# Changing an antibody against an XRE-family helix-turn-helix domain

The starting design is an antibody Fv that the prediction cannot seat on its target with any confidence. That target is the XRE-family helix-turn-helix domain of a DNA-binding transcriptional regulator from Paenibacillaceae. Every structure and outcome here is computed, and none has been confirmed by experiment.

Target: MNNNKNEKLISLRVVKGLSQDEAANLIGISRSMLAMMELGKRLGRYPTLKKVADFYGSTVEEIFYAQNAHVKRHKTKSA

Starting design: VH: DVQLQESGPSLVKPSQTLSLTCSVTGDSISSNVNSWIRKFPGNRLEYMGYVLYIGFTDYNPSLKSRISITRDTSKNQYYLDLNSVTTEDTATYYCANGGLKYWGQGTLVTVSA VL: DIVLTQSPATLSVTPGNSVSLSCRASQSVGNQLHWYQQKSHESPRLLIKYSKTKESGIPSRFSGSGSGTDFTLSINSVETEDFGMYFCQQDRSDPWTFGGGTKLEIK

Backbone model:
């Protein structure tokens, strides 16, 4: 498919050691909604985004609207 | 069968950089969050930060000017560098992953003149 | 930073008796409070995640309760292998923090 995965959202879950099922249950959303959010295929409505952000102690903007910040290529110094 | 092992010097002089290595076996760091935690004398634990499999880092603000966590996926290792240490950085240092489920044995680092 | 205050600092108990260890957060952490055991010369071991959920392989005598700011780890009928340090940890808010610990020791 495409490479528009939400790596920030995925990382927040992985850092806590949670499966998608576990995370969705704790957040209070369906597993399929969380999976689609992580794949970058669907954002859902703002109240749902807010539940996700609140669970992770983050903001909707940081998780869902700052994707370029965490996917942009970092310049690496040679030698 | 995930195992983590810390390595590095046990004694560091003030103002130097403390450098530690976490060697991971039984799983790949390329699919993990790779964390460092320390335990001070007196049993106080401090979460220091992590590096993700995609290279993102997050550091405790109390350390952010002095800490660097990096990785080498070809060696399945990740690293802690803590600059400008003082005696207050004397602690047992742990690496951990899996949401702080799997921990190394810990290595005591003493900062002393 | 969210401060986790554990009490008592030391708890002396005769094996076979039951104990409760307290962790109080300076602000709500919801259910994002976890409990670790650390015995002498060992690394921390995750016991309870998300306030109440026992980690695989943890004996049934351990249980957790609470939400928001007030949490309890209960050990029913303490066994000799249970002596050591117990820490709570929150991951609701950055930076993640640990409590100061409760030492469980033989009376």
């Amino acid at each position: 498919m495409n490479n528009n995965k939400n790596e920030k959202l995925i990382s927040l879950r992985v850092v806590k050691g949670l499966s998608q099922d576990e995370a969705a249950n704790l957040i209070g959303i369906s597993r399929s909604m969380l999976a689609m959010m992580e794949l970058g295929k669907r954002l859902g409505r703002y109240p749902t985004l807010k539940k996700v952000a609140d669970f992770y102690g983050s903001t909707v903007e940081e998780i869902f609207y700052a994707q370029n910040a965490h996917v942009k290529r970092h310049k690496t110094k040679s030698a | 069968d995930v195992q983590l092992q810390e390595s590095g010097p046990s004694l560091v002089k003030p103002s130097q950089t403390l450098s530690l290595t976490c060697s991971v076996t039984g799983d790949s760091i390329s699919s993990n969050v790779n964390s460092w935690i320390r335990k001070f004398p007196g049993n106080r634990l401090e979460y220091m930060g992590y590096v993700l499999y995609i290279g993102f880092t997050d550091y405790n603000p109390s350390l952010k000017s002095r800490i660097s966590i990096t990785r080498d996926t070809s060696k399945n290792q990740y690293y802690l560098d803590l600059n400008s240490v003082t005696t207050e950085d004397t602690a047992t240092y742990y690496c951990a992953n899996g949401g702080l489920k799997y921990w190394g044995q810990g290595t005591l680092v003493t900062v002393s003149a | 930073d969210i401060v986790l205050t554990q009490s008592p600092a030391t708890l002396s108990v005769t094996p076979g008796n039951s104990v409760s260890l307290s962790c109080r957060a300076s602000q709500s952490v919801g259910n994002q409070l976890h409990w670790y055991q650390q015995k002498s010369h060992e690394s921390p071991r995750l016991l309870i995640k998300y306030s109440k959920t026992k980690e695989s392989g943890i004996p049934s005598r351990f249980s957790g309760s609470g939400s928001g700011t007030d949490f309890t780890l209960s050990i029913n009928s303490v066994e000799t292998e249970d002596f050591g340090m117990y820490f709570c940890q929150q991951d609701r808010s950055d930076p993640w923090t640990f409590g100061g610990g409760t030492k469980l020791e033989i009376k």

Residues are numbered sequentially along each chain, not by an antibody scheme. Antibody residues are marked heavy or light, and unmarked ones belong to the target.

## Heavy F56→K, light Q32→H and light Y50→V

What happens when CDR-H2, CDR-L1 and CDR-L2 change together? Predicted affinity increases, and this mutant becomes the current lead. A defined pose appears, with light H32 lying against the target's K16 and F55 and hydrogen bonding to K16 and the F55 backbone. Light V50 rests on L26, while heavy K56 finds no consistent partner. This mutant alone cannot show which change matters.

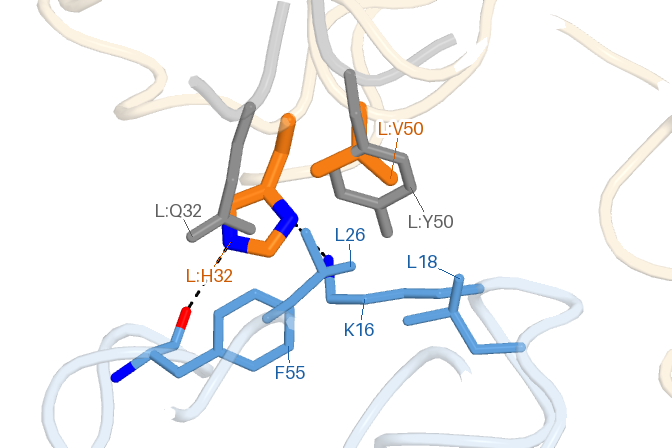
Light Q32→H and Y50→V near target K16, L18, L26 and F55, with old side chains gray, new ones orange and target residues blue. These views use one predicted model apiece and draw its polar contacts as dashes; the text follows the consensus of the predictions, so the two can differ.

## Light V50→Y

How does restoring this tyrosine compare? It comes out ahead in the prediction and is carried forward. Valine reaches only L26, whereas the ring covers L18, L26 and F55, probably a better match for this hydrophobic patch. Elsewhere, light R92 gains a hydrogen bond to the F55 backbone and heavy Y53 loses contact with I10.

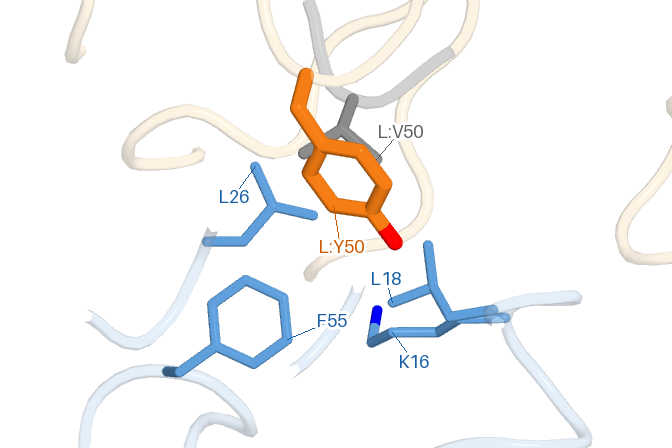
Light V50→Y beside target K16, L18, L26 and F55.

## Heavy L52→D

Does aspartate suit this CDR-H2 position? The change is expected to hurt badly. Leucine presses against the target's V15, but aspartate only grazes S11. A short, charged side chain is probably a poor cover for valine.

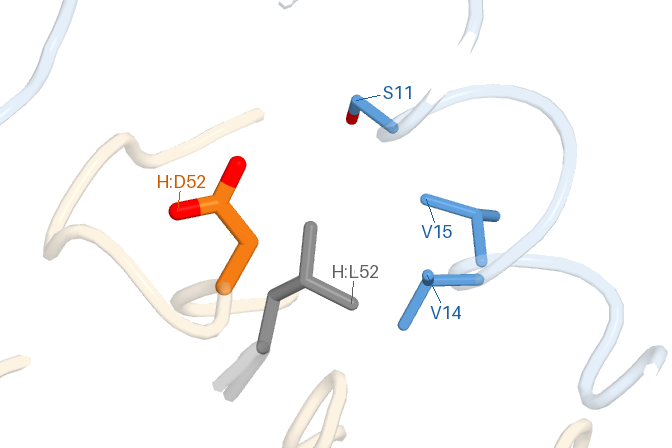
Heavy L52→D with target S11, V14 and V15.

## Heavy Y50→S

What about a small side chain nearby in CDR-H2? Predicted affinity decreases sharply. Heavy Y50 also leans on V15, and serine keeps no stable contact with the target, suggesting that the ring's bulk helps enclose that valine.

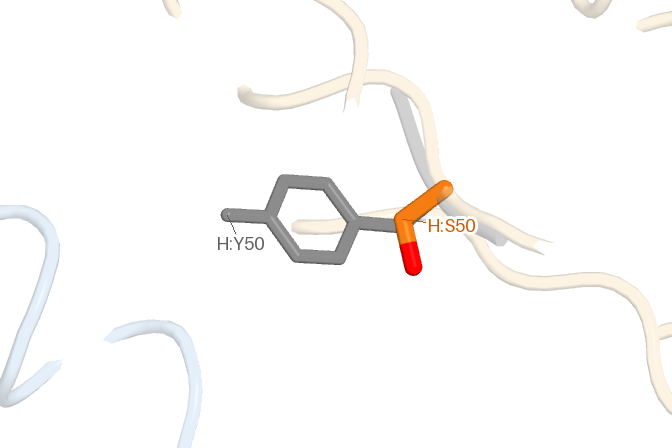
Heavy Y50→S, with the old binder laid onto the new pose and no target residue near enough to draw.

## Heavy L52→K

How does lysine fare at heavy 52? It is predicted to destabilize the complex severely. It hydrogen bonds to S11 but gives up leucine's contact with V15. Since both charges do poorly, the likely requirement is nonpolar packing.

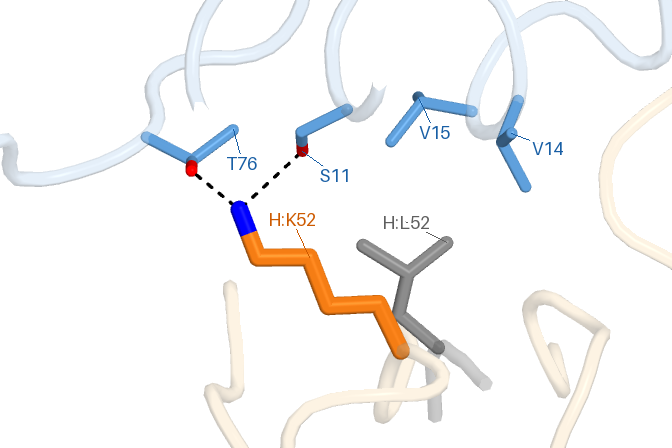
Heavy L52→K among target S11, V14, V15 and T76.

## Heavy I54→F and G98→N

What do larger residues do at these CDR-H2 and CDR-H3 sites? Predicted affinity is lower. Heavy I54 brushes E7, a contact phenylalanine does not keep. Heavy G98 skims K16 and G17, and asparagine only G17. Such faint contacts do little to explain the loss.

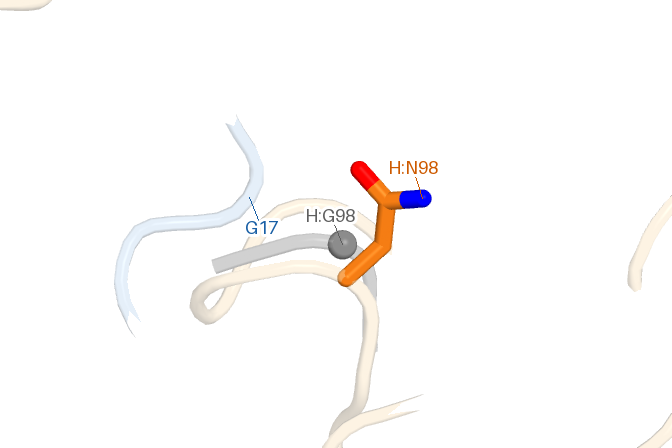
Heavy G98→N next to target G17.

## Light H32→Q

What if CDR-L1 gets its glutamine back? This mutant falls behind in the prediction. Glutamine keeps both hydrogen bonds, to K16 and the F55 backbone, but loses histidine's packing on those residues. Light R92 also loses its bond to F55. The flat ring seems to supply a fit that hydrogen bonding alone cannot.

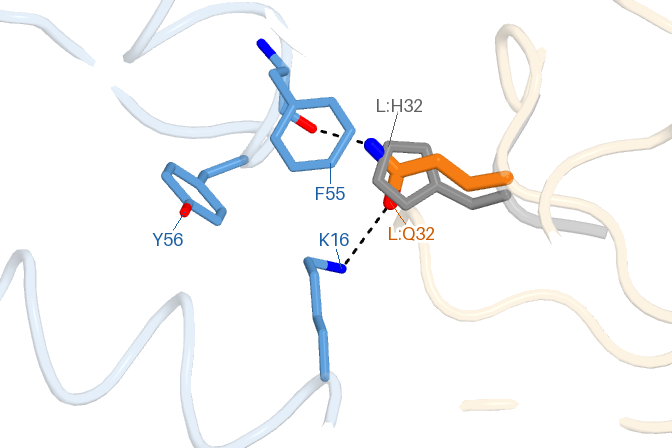
Light H32→Q facing target K16, F55 and Y56.

## Heavy V33→A and G98→N

And if that asparagine is paired with alanine in CDR-H1? The pair is predicted to stabilize the complex, and both changes enter the current lead. Heavy A33 touches V15 as valine does, and heavy N98 again just brushes G17. A smaller side chain may let V15 settle in better, but neither change is tested alone.

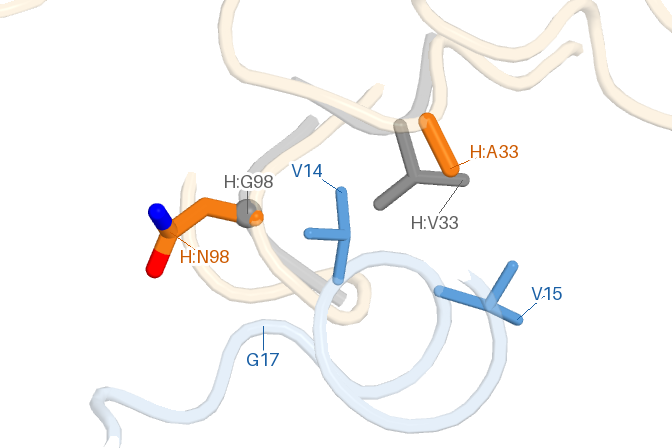
Heavy V33→A and G98→N near target V14, V15 and G17, with the old binder laid onto the new pose.

## Heavy Y53→F, light D91→Y and light D94→N

What follows from one change in CDR-H2 and two in CDR-L3? Predicted affinity is much lower. Without its hydroxyl, heavy 53 loses a hydrogen bond to E7, though it keeps V14 and adds I10. Light Y91 retains a backbone hydrogen bond to K16 but trades the salt bridge for packing. Light 94 has no lasting contact either way. The lost polar contacts or the added bulk could be responsible.

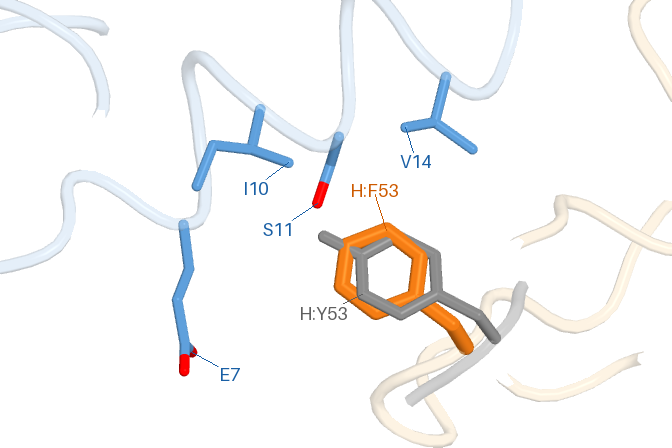
Heavy Y53→F with target E7, I10, S11 and V14.

## Heavy L52→R and G99→R

Is there room for arginines in CDR-H2 and CDR-H3? The mutant comes out far behind in the prediction, with no reliable pose. In the current lead, heavy L52 sits on S11 and V15, and heavy G99 skims V15, K16 and G17. The result fits the earlier trouble with charge at heavy 52, though either arginine could contribute.

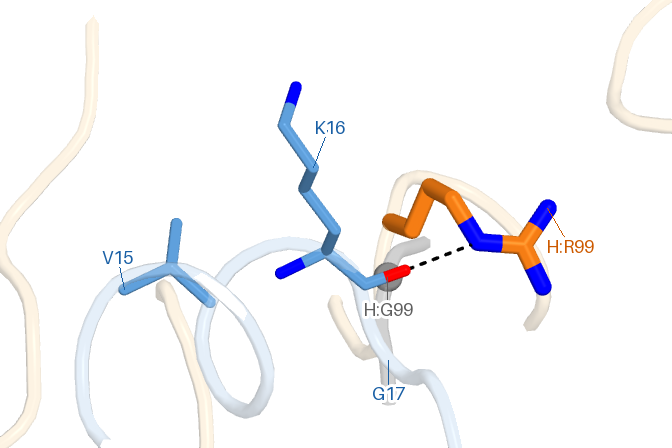
Heavy G99→R near target V15, K16 and G17.

## Heavy N32→G

What does removing this CDR-H1 side chain do? It is expected to hurt. Both residues only graze V14, but heavy Y53 loses its hydrogen bond to E7, and light R92 loses its bond to the F55 backbone while gaining contact with G57. The asparagine may help hold the loops in position.

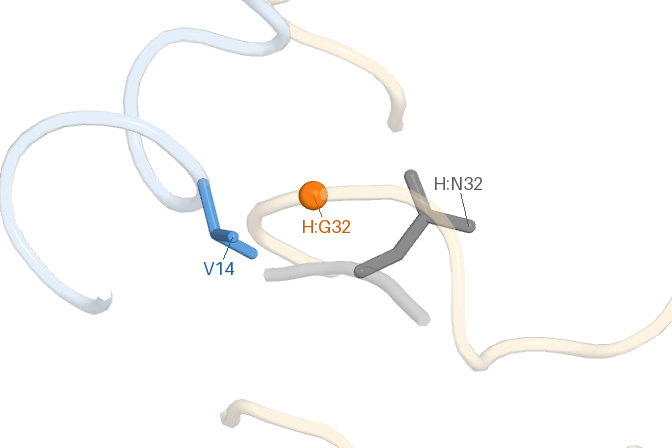
Heavy N32→G beside target V14.

## Heavy A33→R, D58→L and N98→Q

How do changes in all three heavy loops combine? Predicted affinity decreases steeply, and the pose becomes uncertain. Beforehand, heavy A33 touches V15, heavy N98 brushes G17 and heavy D58 has no regular partner. Arginine crowding V15 is a plausible cause, but it is not isolated.

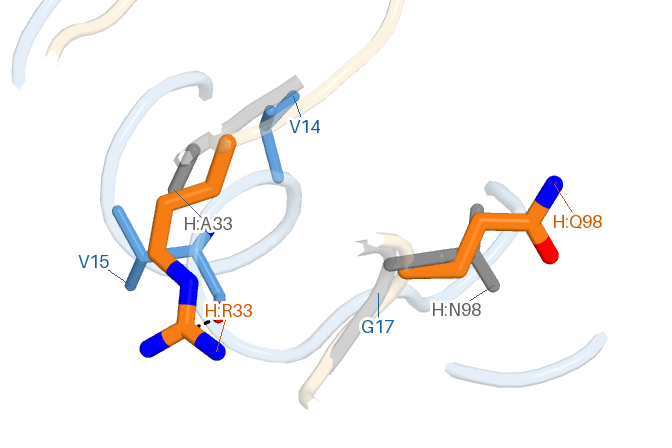
Heavy A33→R and N98→Q around target V14, V15 and G17.

## Heavy S31→Y, light Y50→F and light R92→K

What about a new CDR-H1 ring alongside two conservative light-chain changes? Predicted affinity is lower. Heavy 31 still just grazes V14. Light F50 keeps L18, L26 and F55 and adds K16, while light K92 preserves the hydrogen bonds to the D54 and F55 backbone. These contacts leave the decline unexplained.

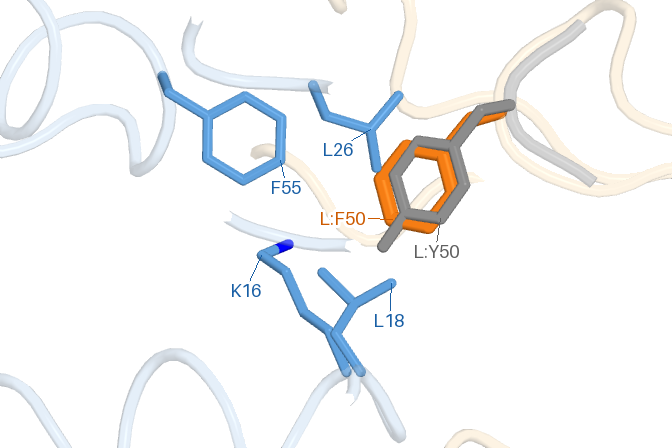
Light Y50→F against target K16, L18, L26 and F55.

## Light K49→L

Does this framework position matter? Leucine is predicted to destabilize the complex. Light K49 forms a salt bridge with E22, while leucine makes no dependable contact. Light R92 gains contact with G57, apparently too little to replace the charge pair.

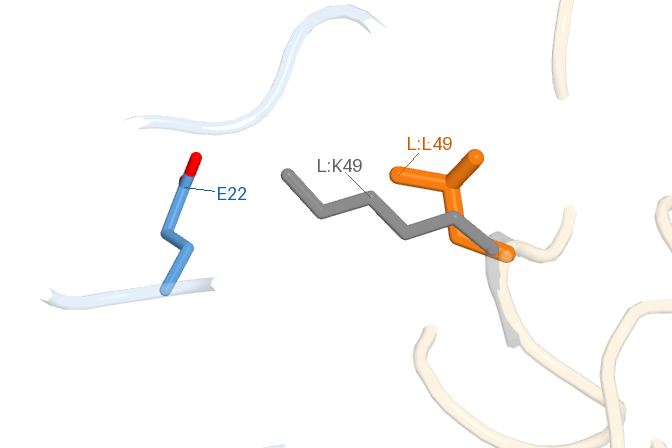
Light K49→L opposite target E22.

## Light D91→N

What happens when this CDR-L3 aspartate loses its charge? Predicted affinity is essentially unchanged, and the current lead stays. The salt bridge to K16 goes but the backbone hydrogen bond remains. That bridge seems dispensable, so its loss alone probably does not explain the earlier mutant containing light Y91.

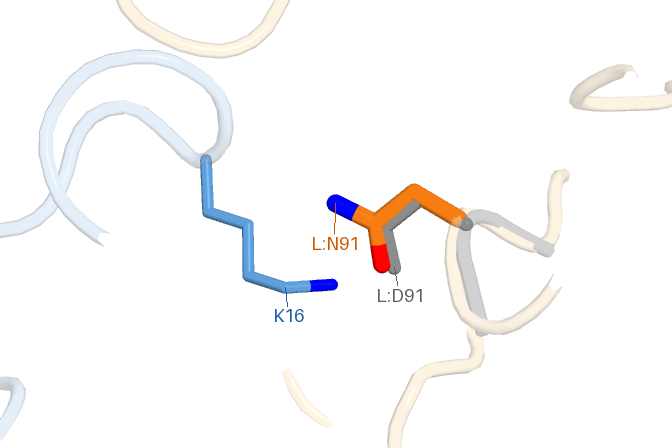
Light D91→N beside target K16.

## Heavy G99→R

How does this CDR-H3 arginine do alone? It is expected to hurt greatly. Where glycine skims V15, K16 and G17, arginine lies against K16, and light Y50 gains a hydrogen bond to the K16 backbone. Bulk and positive charge beside a lysine probably outweigh the new contacts.

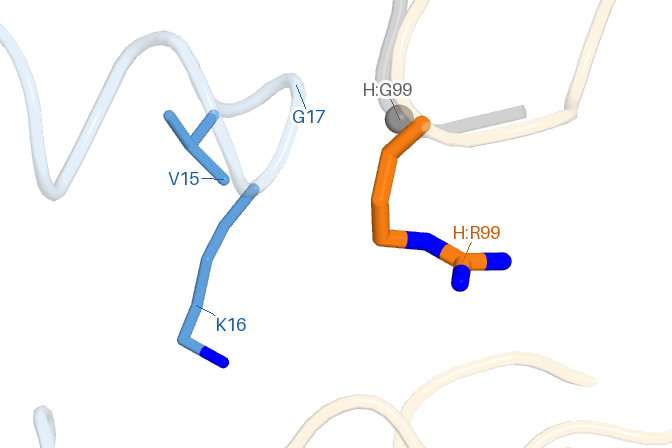
Heavy G99→R alongside target V15, K16 and G17.

## What this target wants

The best design carries heavy V33→A, F56→K and G98→N, plus light Q32→H. It comes out far ahead of the start in the prediction, with a moderately confident interface.

Final design: VH: DVQLQESGPSLVKPSQTLSLTCSVTGDSISSNANSWIRKFPGNRLEYMGYVLYIGKTDYNPSLKSRISITRDTSKNQYYLDLNSVTTEDTATYYCANNGLKYWGQGTLVTVSA VL: DIVLTQSPATLSVTPGNSVSLSCRASQSVGNHLHWYQQKSHESPRLLIKYSKTKESGIPSRFSGSGSGTDFTLSINSVETEDFGMYFCQQDRSDPWTFGGGTKLEIK

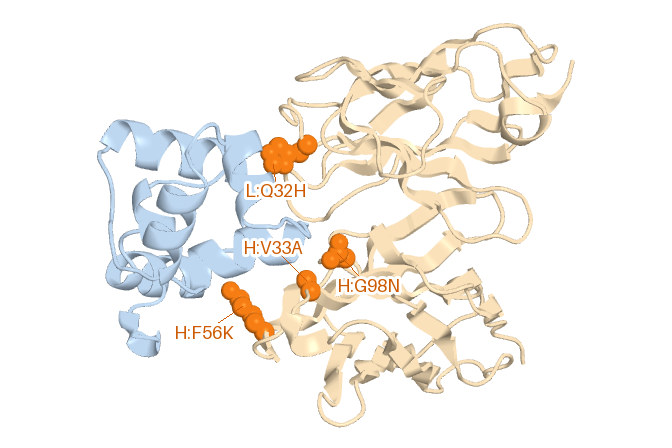
The whole final complex, with the target pale blue, the binder pale orange and side chains that differ from the start as orange spheres.

The predictions favor a nonpolar enclosure for the target's V15, built from small heavy A33, aliphatic heavy L52 and the rings of heavy Y50 and light W96. They also favor rings on the neighboring surface: light Y50 over L18, L26 and F55, and light H32 against K16 and F55.

Among polar contacts, the positive charge of light K49 opposite E22 appears worth keeping. Heavy Y53 bonds to E7 and light R92 to the D54 and F55 backbone, though neither is tested alone. Light 91 accepts aspartate or asparagine.

The predictions argue against charge at heavy 52, shrinking heavy Y50 or light Y50, glycine at heavy 32, and arginine in place of heavy G99.